Nanobody substitutions against a YafQ family toxin

The target was a type II toxin-antitoxin system YafQ family toxin from Bacteroidota.

Target sequence: MYRLEYTTNFKKDLKTCKKRGLELHLLQRVIDILQETGTLPNQYRPHKLSGKFEGLWECHIKSDWLLIWQQNDTELVLIMTDTGTHADLY

Starting nanobody (VHH), numbered sequentially along the chain: QVQLVETGGGLVQPGGSLRLSCTASGFTFDYYYDNWVRQAPGKGLEWLSLISGSGSRISYADSVKGRFTISRDNAKNTLYLQMNSLQPDDTAVYFCARAEISIPDIMIESFEHWGQGTQVTVSS

All structures and binding effects here were computed, and would need experiments to confirm them.

1. The predicted outcome of Ser102Pro, in CDR3, was a loss in target engagement. The serine had hydrogen-bonded to target Gln28 through both backbone and side chain, and the variant could not be placed reliably. Proline lacks both a backbone NH and a hydroxyl, which may explain the loss.

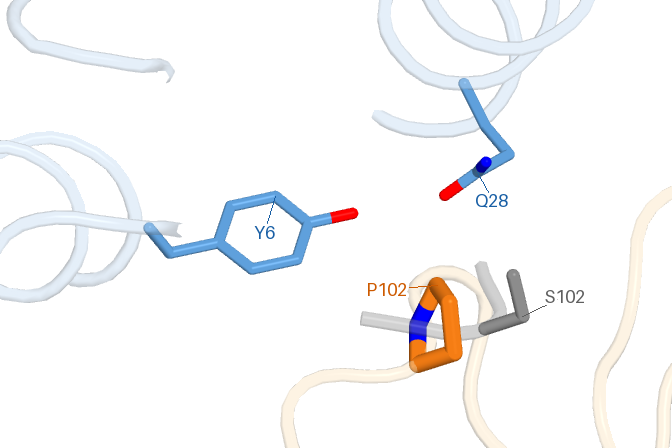
Ser102Pro with target Tyr6 and Gln28, showing the old side chain in gray, the new one in orange and target residues in blue. Each close-up shows one of several predicted models, with close polar atoms joined by dashes; the text counts only contacts that most of the models share.

2. With Tyr33Asn, in CDR1, the binder was expected to hold the target less firmly. The tyrosine had rested against Gln28 and hydrogen-bonded to Asp32, both helical target residues. Asparagine was probably too short to do both jobs, though no dependable complex emerged to show it.

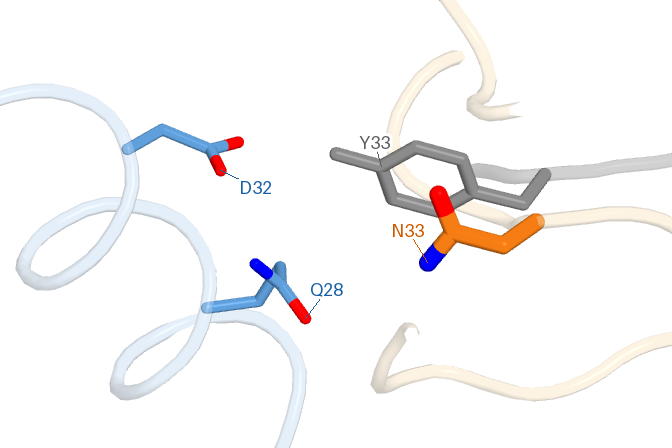
Tyr33Asn with target Gln28 and Asp32.

3. Tyr31Leu was tried in CDR1, and modelled binding dropped. The ring had lain against target Arg29, while the leucine design's placement was uncertain. A flat aromatic face may have suited arginine better than a branched side chain did.

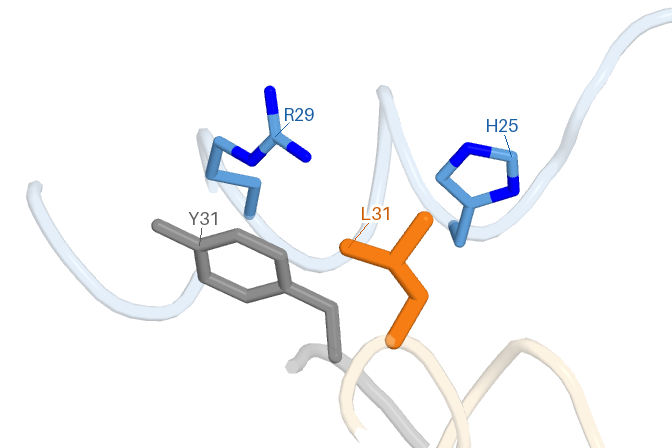
Tyr31Leu with target His25 and Arg29.

4. The likely effect of Glu100Arg, in CDR3, was weaker predicted binding. Glutamate had sat against target His25, and the variant found no convincing orientation. The longer side chain, the reversed charge or both could have been responsible.

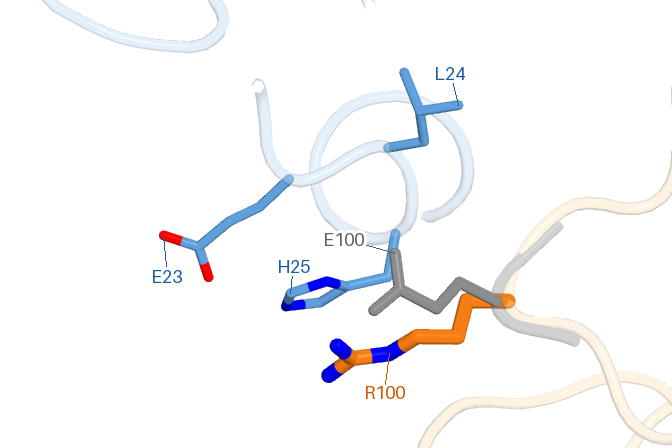
Glu100Arg with target Glu23, Leu24 and His25.

5. Arg57Glu, in CDR2, undermined the computed interaction. Arginine had leaned on target Asp32 and hydrogen-bonded to its backbone and to target Gln35. The new arrangement was unresolved, but a carboxylate beside that aspartate would plausibly have been repelled.

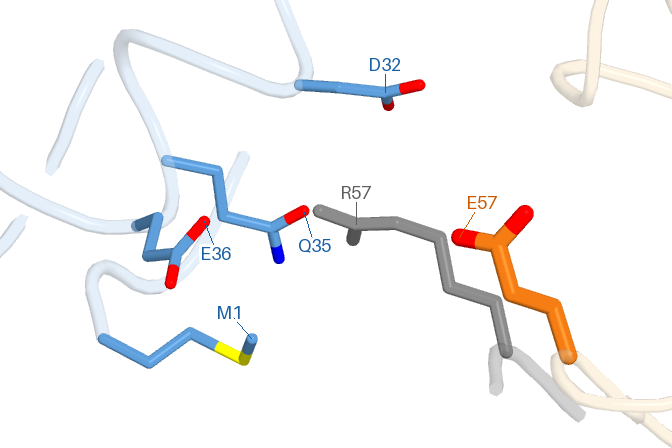
Arg57Glu with target Met1, Asp32, Gln35 and Glu36.

6. Glu109Arg, in CDR3, yielded a binder predicted to grip less firmly than the best design so far, still the starting one. Glutamate had only grazed target Lys15, and the variant had no trustworthy placement, so contacts explained little. A positive charge near the target's lysines may have been unfavorable.

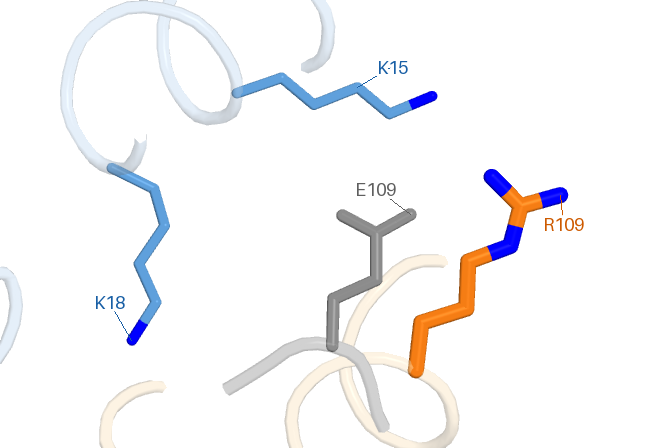
Glu109Arg with target Lys15 and Lys18.

7. For Ser110Gly, in CDR3, the computed outcome was a loss. Serine had made only marginal contact with target Lys18, and the glycine design could not be positioned with confidence. Added loop flexibility was one possible cause.

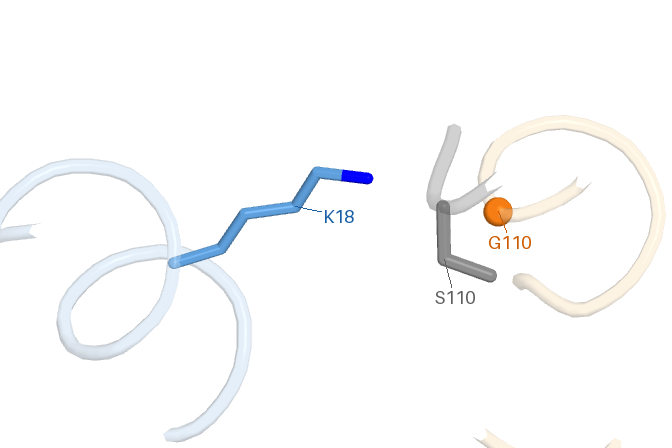
Ser110Gly with target Lys18.

8. With Pro104Ile, in CDR3, the modelled binder held the target about as firmly. Proline had touched Tyr6 on a target strand, whereas isoleucine found no lasting partner. Binder Glu100 gained a hydrogen bond to target His25, as did the backbone of binder Ser110 to target Lys18, while binder Arg57 lost its bond to the target Asp32 backbone. These shifts may have cancelled out, and the substitution was not kept.

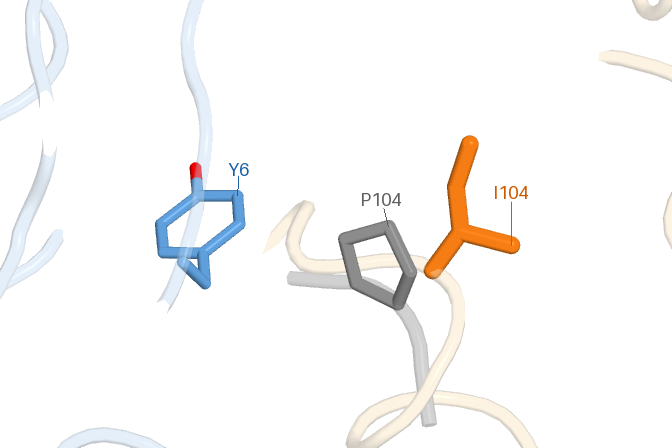
Pro104Ile with target Tyr6.

9. Asp105Leu was tried in CDR3, and predicted binding fell. Aspartate had formed a salt bridge with Lys11 on a target helix. The variant gave no reliable complex, presumably because leucine could not pair with that charge.

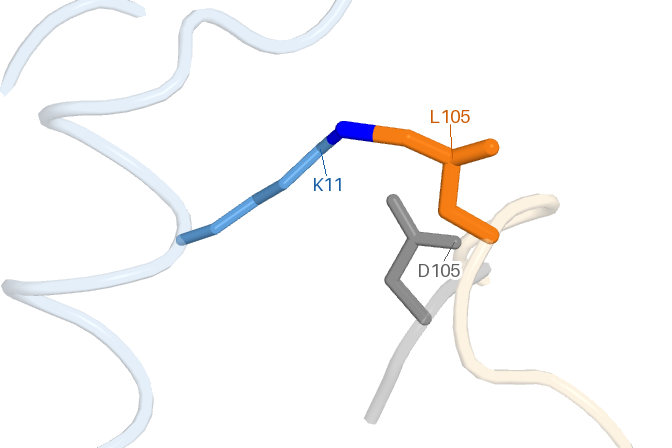
Asp105Leu with target Lys11.

10. The expected effect of Asp105Thr was weaker binding, and this design's placement was also doubtful. Threonine is polar but neutral, so it could not reproduce the salt bridge to target Lys11 either. Together, the two designs suggested that the negative charge itself mattered.

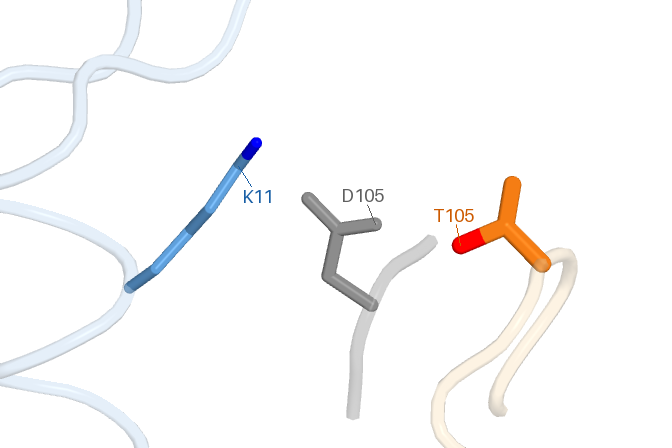
Asp105Thr laid onto the earlier design's pose, with target Lys11.

11. Ser110Tyr greatly reinforced the predicted interaction. Where serine had merely brushed target Lys18, tyrosine nestled against the target's Leu14, Lys18 and Leu24. The ring probably covered a nonpolar patch formed by the leucines and the lysine's hydrocarbon stem. Binder Ile106 shifted from target Leu14 to Lys11, and binder Tyr31 left target Arg29. This became the best design so far.

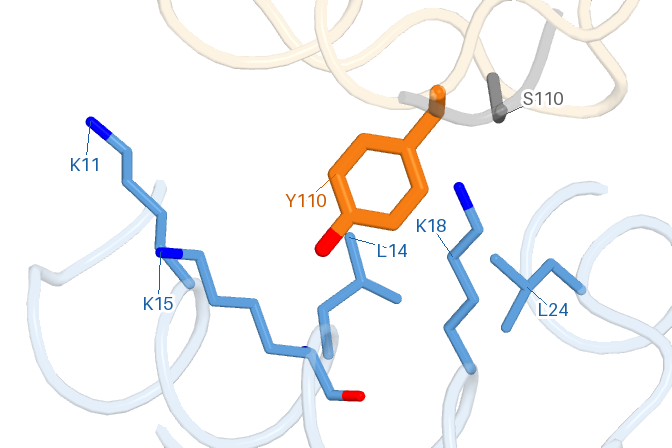
Ser110Tyr with target Lys11, Leu14, Lys15, Lys18 and Leu24.

12. Glu100Gln, added to the Tyr110 design, yielded a binder predicted to grip more firmly. Glutamate in that design had hydrogen-bonded to the backbone of target Leu24 and His25 and rested on His25. Glutamine kept all of this and also pressed against Leu24. A neutral amide may have been easier to bury, particularly near target Glu23. The substitution was carried forward.

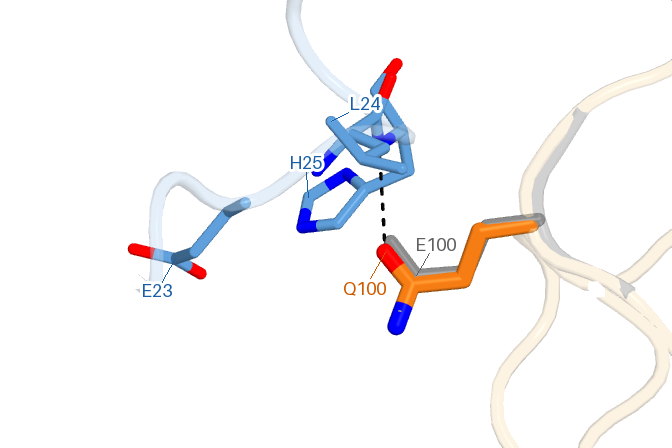
Glu100Gln with target Glu23, Leu24 and His25.

13. The outcome of Ser102Pro, now alongside Gln100 and Tyr110, was a large predicted loss. Serine had still been bonded to target Gln28 through backbone and side chain, and proline again left the complex ill-defined. The gains elsewhere apparently could not offset a missing NH or a constrained loop.

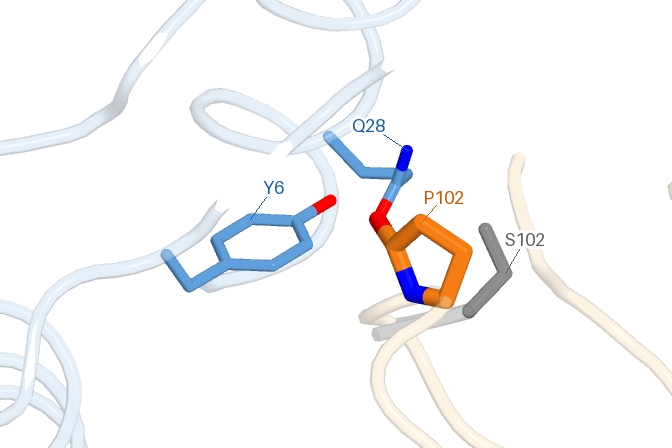
Ser102Pro with target Tyr6 and Gln28.

14. With Gln100Leu, the binder was computed to hold the target far less firmly. Leucine still touched target His25 but lost the Leu24 contact and the hydrogen bonds to the target backbone, which a hydrocarbon side chain cannot make. Binder Tyr31 returned to target Arg29, evidently without making up the difference.

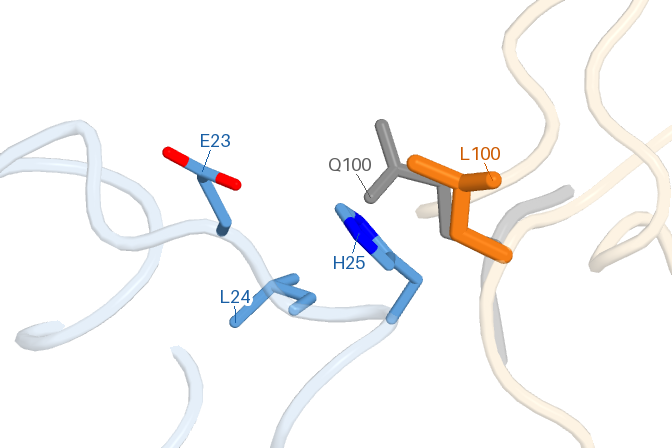
Gln100Leu with target Glu23, Leu24 and His25.

15. Ser102Tyr was tried, and modelled binding dropped. The backbone hydrogen bond to target Gln28 survived, but the side-chain one did not. Binder Asp30 gained a salt bridge to target Arg29, and binder Tyr31 settled against target Gln28 and Arg29. The contacts alone did not explain the drop; perhaps the bulky ring disturbed the fit.

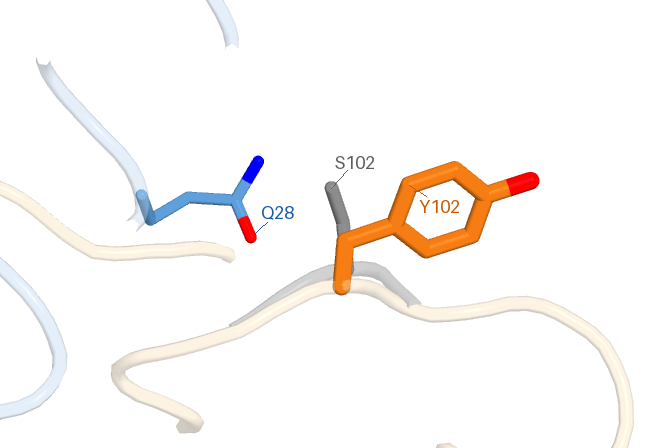
Ser102Tyr with target Gln28.

16. The predicted effect of Ser102Ala was stronger binding. Alanine also kept only the backbone hydrogen bond to target Gln28, so serine's hydroxyl appeared dispensable. A methyl group may have fitted the space without the cost of stripping water from a polar group. This became the best design so far.

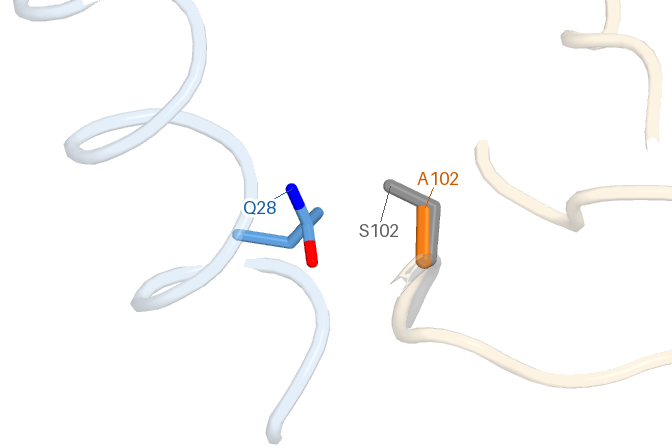
Ser102Ala with target Gln28.

17. Gln100Thr, made on the Ala102 design, severely undermined the computed interaction. Like leucine, threonine retained only the contact with target His25, giving up target Leu24 and the backbone hydrogen bonds. Although polar, it was probably too short to reach glutamine's partners.

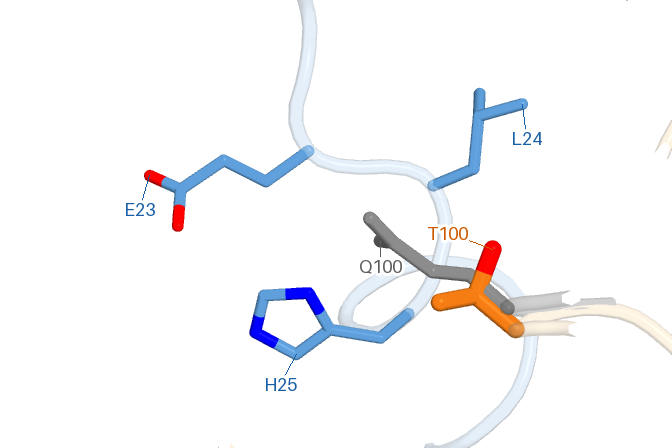
Gln100Thr with target Glu23, Leu24 and His25.

Design 16 was the best overall, combining Glu100Gln, Ser102Ala and Ser110Tyr, all in CDR3. It was predicted to bind far better than the start, with a confidently modelled interface.

Final sequence: QVQLVETGGGLVQPGGSLRLSCTASGFTFDYYYDNWVRQAPGKGLEWLSLISGSGSRISYADSVKGRFTISRDNAKNTLYLQMNSLQPDDTAVYFCARAQIAIPDIMIEYFEHWGQGTQVTVSS

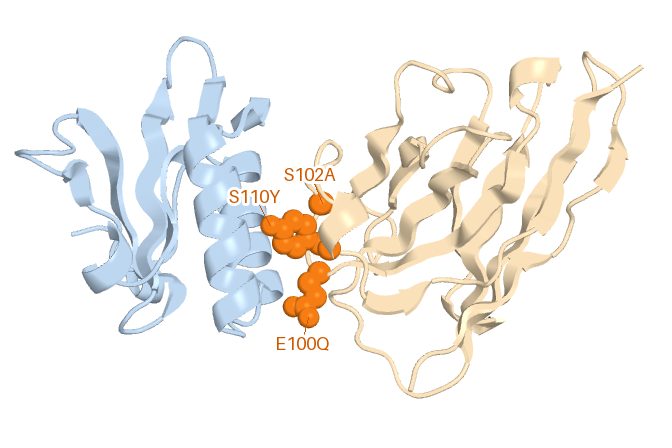
The whole final complex, with the target pale blue, the binder pale orange and side chains that differ from the start as orange spheres.

Against this mostly helical site, the predictions favored an interface led by CDR3. Binder position 110 did best with tyrosine, which covered target Leu14, Lys18 and Leu24 and, in the final complex, hydrogen-bonded to the target Lys15 backbone. Position 100 favored glutamine, neutral, polar and long enough to reach the target backbone at Leu24 and His25. Position 102 favored a small residue, preferably alanine, with its backbone free to bond to target Gln28. Position 105 favored a negative charge facing target Lys11. Binder Ile101, Ile103 and Ile106 added nonpolar contacts but were never varied.

Outside CDR3, the predictions favored keeping the binder's aromatic Tyr31 and Tyr33, which ended against target His25 and Gln28 respectively, and Arg57, which ended in a salt bridge with target Asp32. They disfavored proline or a bulky ring at binder position 102, leucine, threonine or arginine at 100, glycine at 110, loss of charge at 105, and charge reversal at 57 or 109.